Designing a Minibinder Against a Comamonadaceae Toxin

A lone tryptophan sits on a helix of this site, amid a surface that mixes aromatic, aliphatic and acidic side chains and is bordered by a short strand. The target is a toxin from Comamonadaceae, or possibly one domain of it, and the binder is a 76-residue miniprotein. All structures and outcomes here are predicted by computer, and none is measured.

Target sequence: MSSGYALSPLAQADLSDIWDYSYSQWGAGLADAYVLAIHEACEGLVTAMANGRLAGQSAEHIRVGYRKQIVGSHLVFFTCKLMGAVDVVRILNQRMDVAAHF

Starting binder: MKNPMAEKILKELKKRRTSPAVMLAIWIRRELKENGSISAETIRKLVKRLENSSPSIREQYKPEFPEFYRLIDENE

A model of the two together, with the target as the first chain:
């Protein structure tokens, strides 16, 4: 039975912040659509792993076992667990000094 | 305060770590921020909107939606 992805407490806060910023810039409709796009990208990681594909790109220079996936202007940092589970550890803007947030 | 229900629901949603739980929590917090309060009926409408927001949310997290309704019912 495949499992989906789970958001760490910090990734939950990241996503909330992303929604709030997007809402302030473009309104609720576009904010919802952007957060849903991030969700769909995360489900794509689960699907890729279920099909035997190595999803995203290595982020091991940040931490061993970390991978990253670009979605819009953000990077989804994740780890892969047994049975194809994906743990999303952070969702950070591409222009941030990402090492400082780990 | 008029929002103890919402705070208890938000606490329970935080434990789930799933995208629908996080999105529902985001929408509840926004309603509280904009309106100062939220009713159980409004939260139920948000749950339905979330369920219908994308096929992947509905299909991959199908068992969660009855649990969200139960959570609202238990804290109303």
């Amino acid at each position: 039975m495949s499992s989906g992805y789970a958001l760490s407490p910090l990734a939950q806060a990241d996503l909330s912040d992303i929604w709030d910023y997007s809402y302030s810039q473009w309104g609720a409709g576009l904010a919802d659509a952007y957060v849903l796009a991030i969700h769909e990208a995360c489900e794509g990681l689960v699907t890729a792993m279920a099909n035997g594909r190595l999803a995203g790109q290595s982020a091991e220079h940040i931490r061993v076992g970390y991978r990253k996936q670009i979605v819009g202007s953000h990077l989804v940092f994740f780890t892969c667990k047994l049975m194809g589970a994906v743990d999303v550890v952070r969702i950070l803007n591409q222009r941030m000094d990402v090492a400082a947030h780990f | 305060m008029k929002n103890p229900m919402a705070e208890k629901i938000l606490k329970e949603l935080k434990k789930r770590r799933t995208s629908p739980a996080v999105m529902l929590a985001i929408w509840i917090r926004r309603e509280l921020k904009e309106n100062g309060s939220i009713s159980a009926e409004t939260i139920r409408k948000l749950v339905k909107r979330l369920e219908n927001s994308s096929p992947s949310i509905r299909e991959q997290y199908k068992p969660e939606f009855p649990e969200f309704y139960r959570l609202i019912d238990e804290n109303e």

At the outset, the binder's second helix lies across the target's helices, from Trp19 and Tyr23 to Leu36 and His39. The loop before it meets the target's strand, and the third and fourth helices add further contacts. Each variant carries one binder mutation and is compared with the template, the best design so far.

1. Does S19N strengthen or weaken the complex with the target? It is predicted to weaken it. The binder's Ser19, in the second helix, rests against the target's His39. Asparagine keeps that contact, reaches the target's Leu15 and Tyr5, and hydrogen-bonds to Tyr5 through both backbone and side chain. More contacts need not make a better design: partly burying a polar amide beside leucine may cost more than the bonds repay.

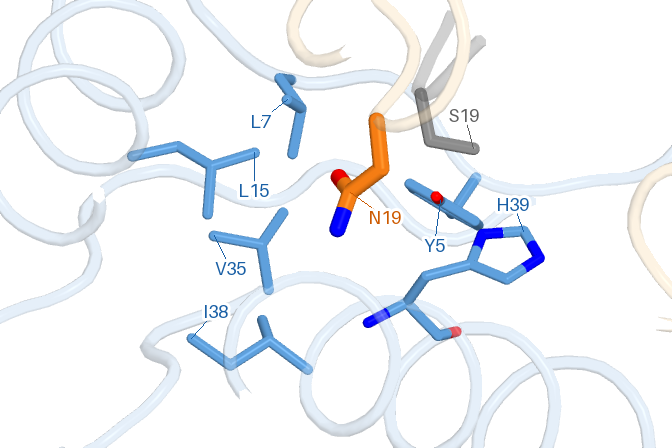
S19N near the target's Tyr5, Leu15 and His39, with the old side chain in gray, the new one in orange and target residues in blue. These views use one predicted model apiece and draw its polar contacts as dashes; only those that persist from model to model count as bonds in the text.

2. How does S19A rate: helpful, harmful or neutral? Very helpful, by prediction. Alanine stays against the target's His39 and gains a backbone hydrogen bond to its Tyr5. Asparagine made that bond too, so the likelier advantage is a small, helix-friendly side chain with no polar group to bury. This variant becomes the template.

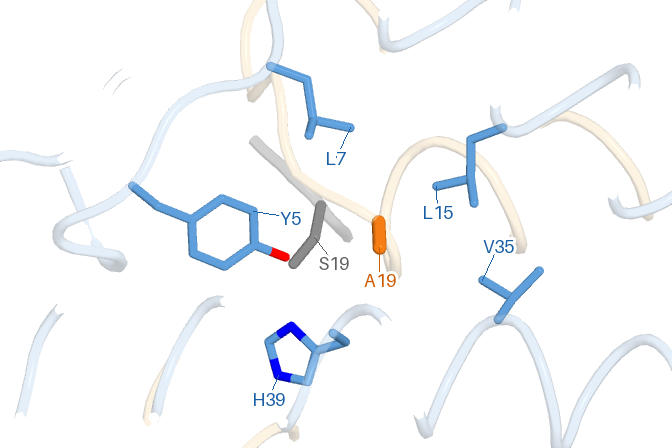
S19A with the target's Tyr5, Leu15 and His39.

3. If we swap in R17N, does the binder hold the target any differently? Yes, its modelled hold is far weaker. The binder's Arg17, in the loop, lies along the target's Ala6 and Leu7, bonding to the Leu7 backbone through both its own backbone and its side chain. Asparagine keeps the backbone pairing and the Ala6 contact, but otherwise leaves Leu7 and bonds to the target's Gln12. Hydrogen bonds from the binder's Lys14 and Arg30 also vanish. Arginine's reach probably helps seat the loop.

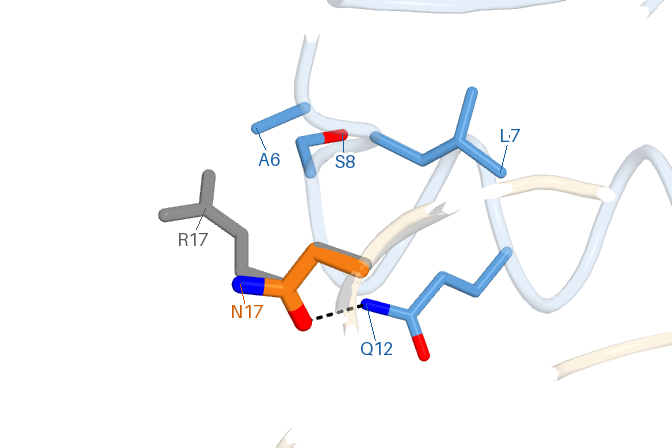
R17N beside the target's Ala6, Leu7 and Gln12.

4. Does M23Y make the complex stronger or weaker? Much weaker, the prediction says. The binder's Met23, midway along the second helix, nestles against the target's Asp32, Val35 and Leu36. Tyrosine meets the target's Leu15 and His39 instead, while the binder's Trp27 loses its packing with Asp32 and its Arg30 parts from the target's Tyr23. A rigid ring apparently cannot fit where the flexible methionine does.

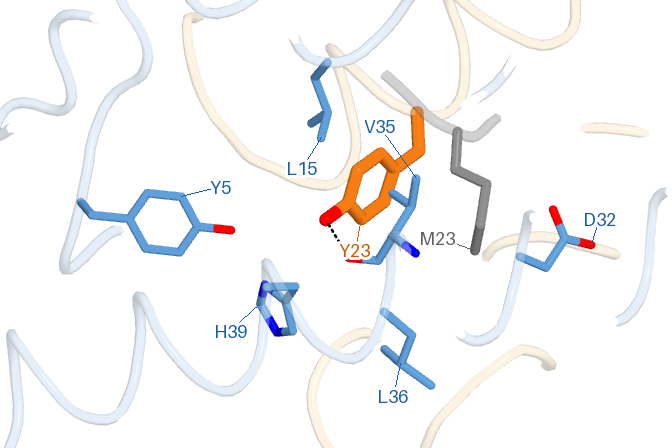
M23Y among the target's Leu15, Asp32, Val35, Leu36 and His39.

5. Is Q60Y a help, a hindrance or neither? Neither, as computed. The binder's Gln60, in the fourth helix, touches and hydrogen-bonds to the target's Glu43, which tyrosine only grazes. Elsewhere the binder's Ser56 gains a bond to the target's His39, and its Ile26 and Ile57 lose contacts. The glutamine's bond seems dispensable, and the template stays.

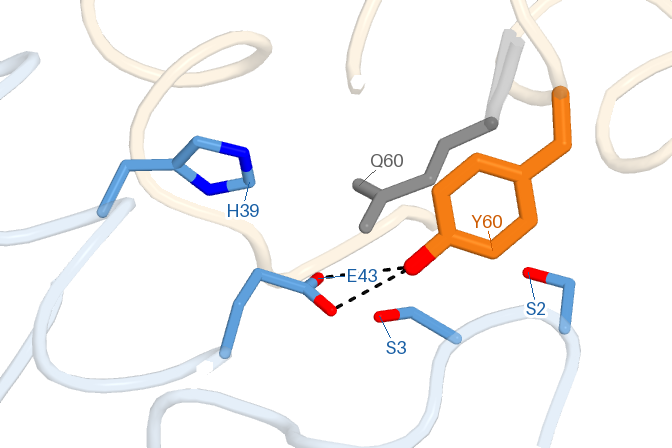
Q60Y near the target's His39 and Glu43.

6. With A19V in place, does the grip change? Not really, the predicted grip is about the same. Valine preserves alanine's backbone bond to the target's Tyr5 and its contact with His39, and adds packing against Tyr5, Leu15 and Val35. The spot evidently tolerates a somewhat larger nonpolar group without rewarding it, so alanine remains.

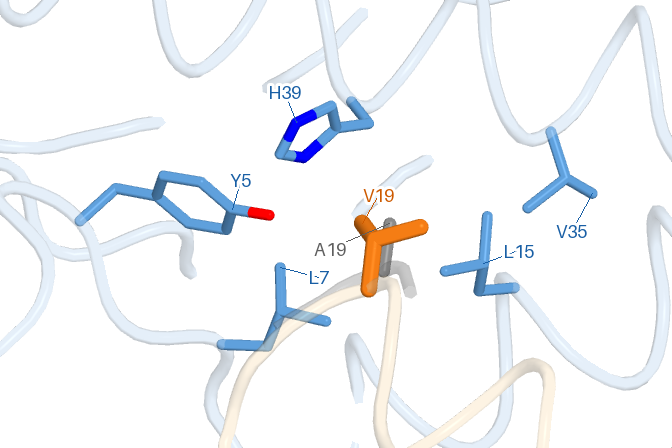
A19V with the target's Tyr5, Leu15, Val35 and His39.

7. Does Q60K tighten or loosen the complex? It tightens it in the model. Lysine still lies against the target's Glu43, but replaces glutamine's neutral hydrogen bond with a salt bridge and also bonds to the backbone of the target's Ser3. The binder's Tyr61 gains contact with the target's His39. Since glutamine and tyrosine fare alike here, positive charge is the plausible benefit. Q60K joins the template.

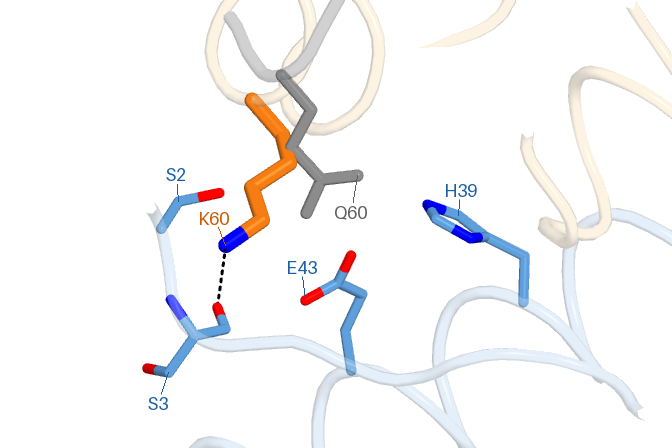
Q60K with the target's Ser3 and Glu43.

8. What is the verdict on P20T? It is predicted to hurt badly. The binder's Pro20, early in the second helix, presses on the target's His39, whereas threonine finds no lasting contact. The binder's Arg17 also stops packing against the target's Leu7, and its Lys14 loses a backbone bond to the target's Gln12. Losing a nonpolar contact here may unsettle the neighboring loop.

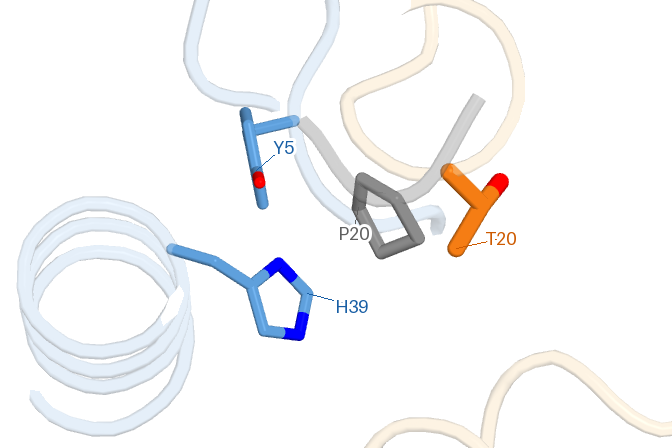
P20T near the target's Tyr5 and His39.

9. If we introduce Y61Q, is the hold any different? Yes, it is expected to slacken. The binder's Tyr61, in the fourth helix, leans on the target's His39 and hydrogen-bonds to its Glu43. Glutamine maintains neither contact, presumably because it lacks the ring's reach and flat surface.

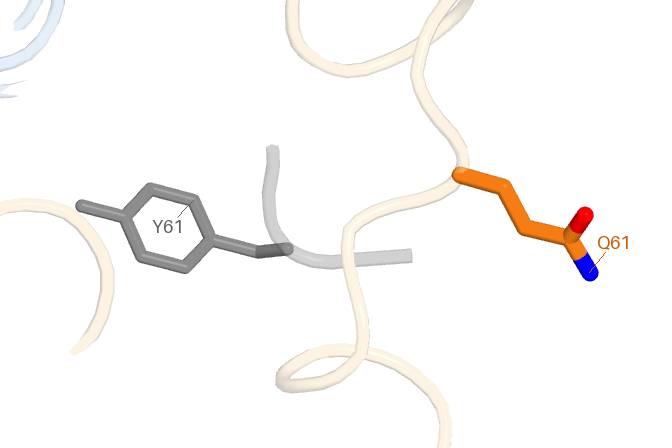
Y61Q, with the old binder laid onto the new pose and no target residue near enough to draw.

10. Does R49K strengthen or weaken the complex? It weakens the modelled complex. The binder's Arg49, in the third helix, forms a salt bridge with the target's Asp32, and so does lysine. The binder's Ser56 gains a bond to the target's His39, but its Thr18 and Pro20 come away from Tyr5 and His39 respectively. Charge alone seems insufficient, and arginine's length and forked tip may position the binder better.

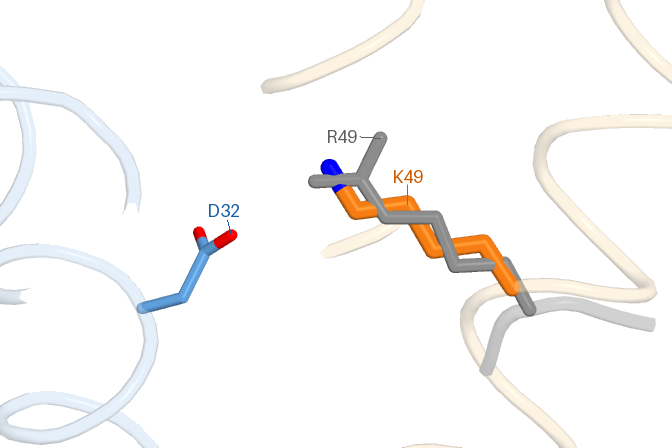
R49K with the target's Asp32.

11. Would you rate S56G helpful, harmful or neutral? Harmful, by prediction. The binder's Ser56, early in the fourth helix, hydrogen-bonds to the target's Glu40, and glycine has no side chain to do so. The binder's Ile57 and Tyr61 also leave the target's His39, and its Lys14 loses the bond to Gln12. The hydroxyl probably tethers this helix, which glycine may also make more flexible.

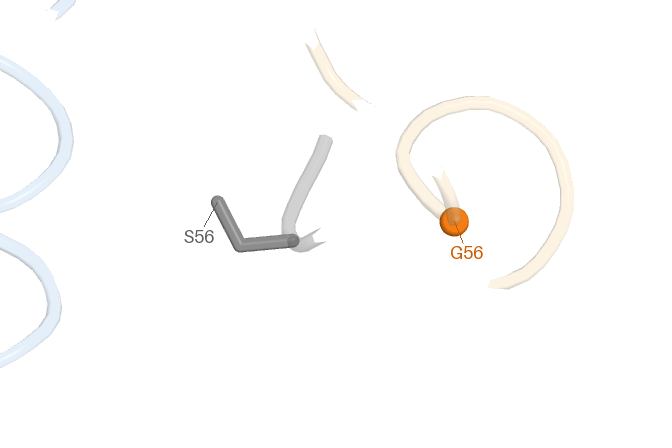
S56G, with the old binder superposed on the new pose and no target residue close enough to show.

12. Does the R17G variant hold on any differently? Yes, its computed hold is weaker. Of arginine's contacts with the target's strand, only the backbone pairing with Leu7 survives. Nearby contacts reshuffle: the binder's Val22 reaches Leu7, for example, while its Pro20 leaves His39. Backbone pairing alone appears not to be enough, though the contacts do not explain why glycine costs less than asparagine.

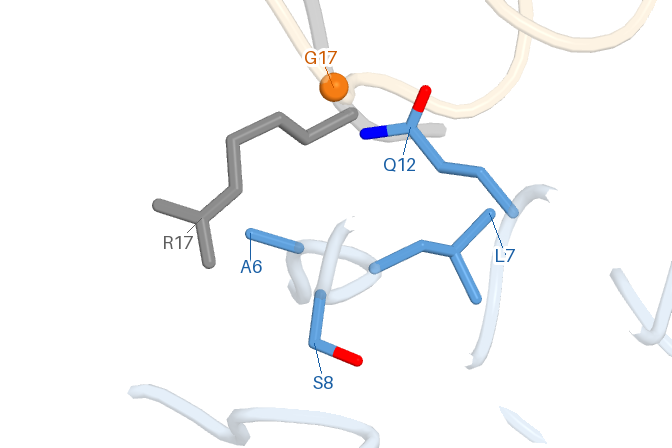
R17G beside the target's Ala6, Leu7 and Gln12.

13. Is the complex firmer or looser with I26S? Firmer, according to the prediction. The binder's Ile26, in the second helix, touches the target's Ser16 and Trp19, while serine touches only Trp19. The binder's Trp27 now reaches that tryptophan too, and its Glu34 hydrogen-bonds to the target's Tyr23. Removing bulk may let the helix settle closer. I26S is carried into the template.

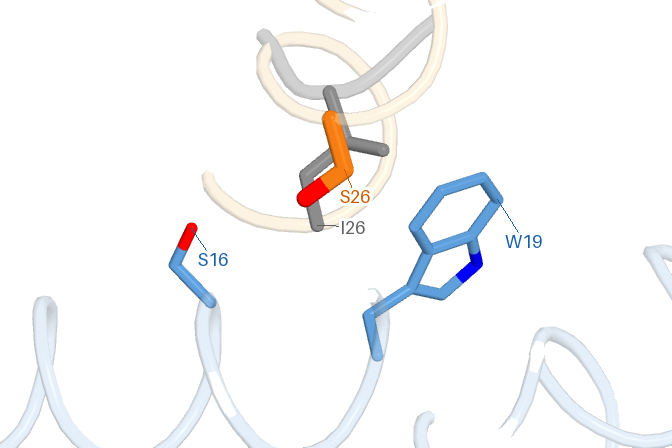
I26S with the target's Ser16 and Trp19.

14. Does P20A help, hurt or change nothing? It hurts greatly in the model. Like threonine, alanine fails to keep proline's contact with the target's His39. The binder's Arg17 shifts toward the target's Pro9 and Gln12, giving up Ala6 and its side-chain bond to Leu7, and its Thr18 leaves Tyr5. A methyl group is probably too small to brace this corner.

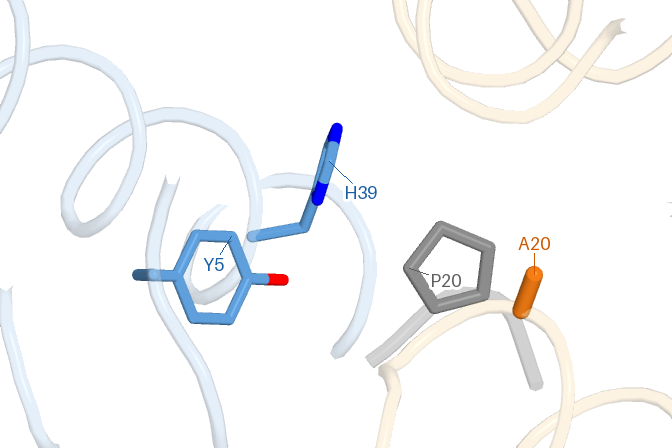
P20A near the target's Tyr5 and His39.

15. If we swap in R49I, does the grip change? Yes, it is predicted to loosen sharply. Isoleucine cannot form the salt bridge with the target's Asp32 and makes no stable contact. The binder's Trp27 picks up the target's Ala28, but its Met23 loses Val35, and its Glu34 and Ser56 lose their hydrogen bonds. Set beside the milder loss with lysine, this suggests that both charge and shape matter.

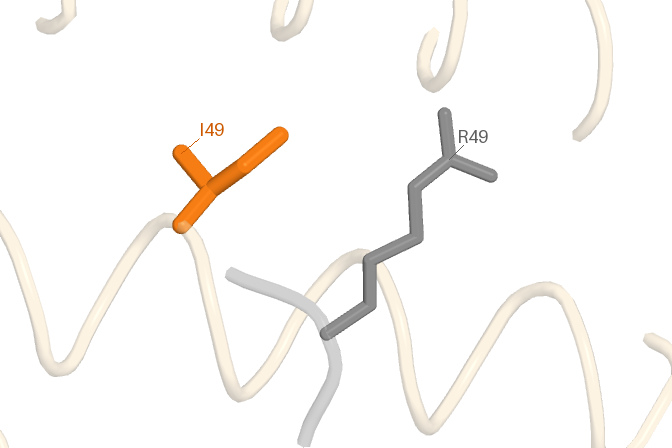
R49I, with the old binder overlaid on the new pose and no target residue within drawing range.

16. Does Y61L strengthen or weaken the complex? It is expected to weaken it greatly. In this template the binder's Tyr61 rests on the target's His39, and leucine has no consistent contact with the target. Neither a polar nor an aliphatic replacement stands in for tyrosine, which points to the aromatic ring.

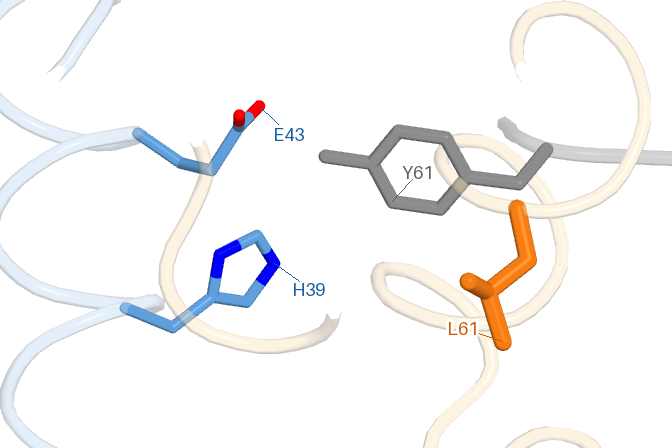
Y61L near the target's His39 and Glu43.

17. How should we rate P20V? Roughly neutral, as computed. Valine keeps proline's contact with the target's His39, although the binder's Ser56 loses its bond to Glu40 and its Ile57 leaves His39. So the proline ring seems replaceable, provided the side chain offers enough nonpolar surface, which alanine and threonine apparently do not. The template keeps proline.

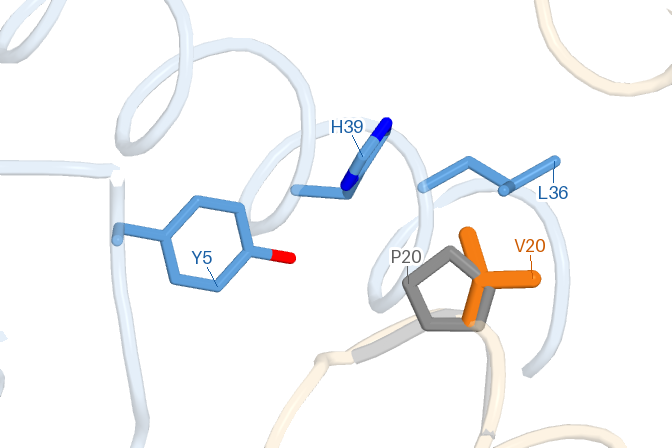
P20V with the target's Tyr5, Leu36 and His39.

The best design overall is S19A/I26S/Q60K, which is predicted to be far better than the start and has a confidently modelled interface.

Final binder: MKNPMAEKILKELKKRRTAPAVMLASWIRRELKENGSISAETIRKLVKRLENSSPSIREKYKPEFPEFYRLIDENE

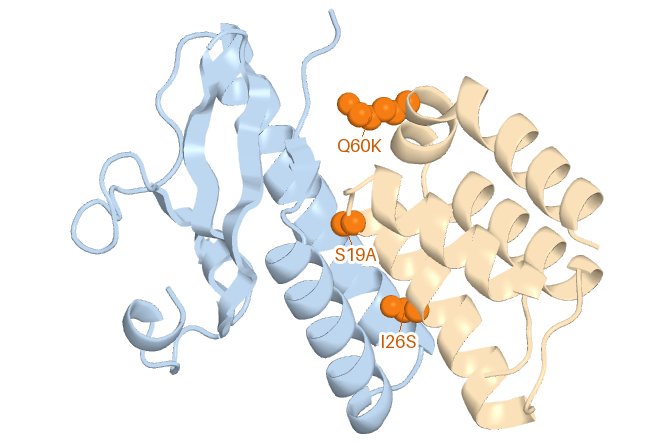
The final complex, with the target in pale blue, the binder in pale orange and the side chains that differ from the start as orange spheres.

What does this target want from a binder? Around its His39, the predictions favor alanine or valine at binder position 19, proline or valine at 20, and tyrosine at 61. They favor arginine at 17 along the target's strand, flexible methionine at 23 against its Val35 and Leu36, and a small serine at 26 beside its Trp19. The target's acids are best met by arginine at 49 for Asp32, serine at 56 for Glu40, and lysine at 60 for Glu43.

The predictions disfavor polar side chains at binder positions 19 and 20, alanine at 20, a bulky ring at 23, shortening 17 or 49, and removing the hydroxyl at 56 or the ring at 61. Throughout, they favor good fit and matched chemistry over simply adding contacts.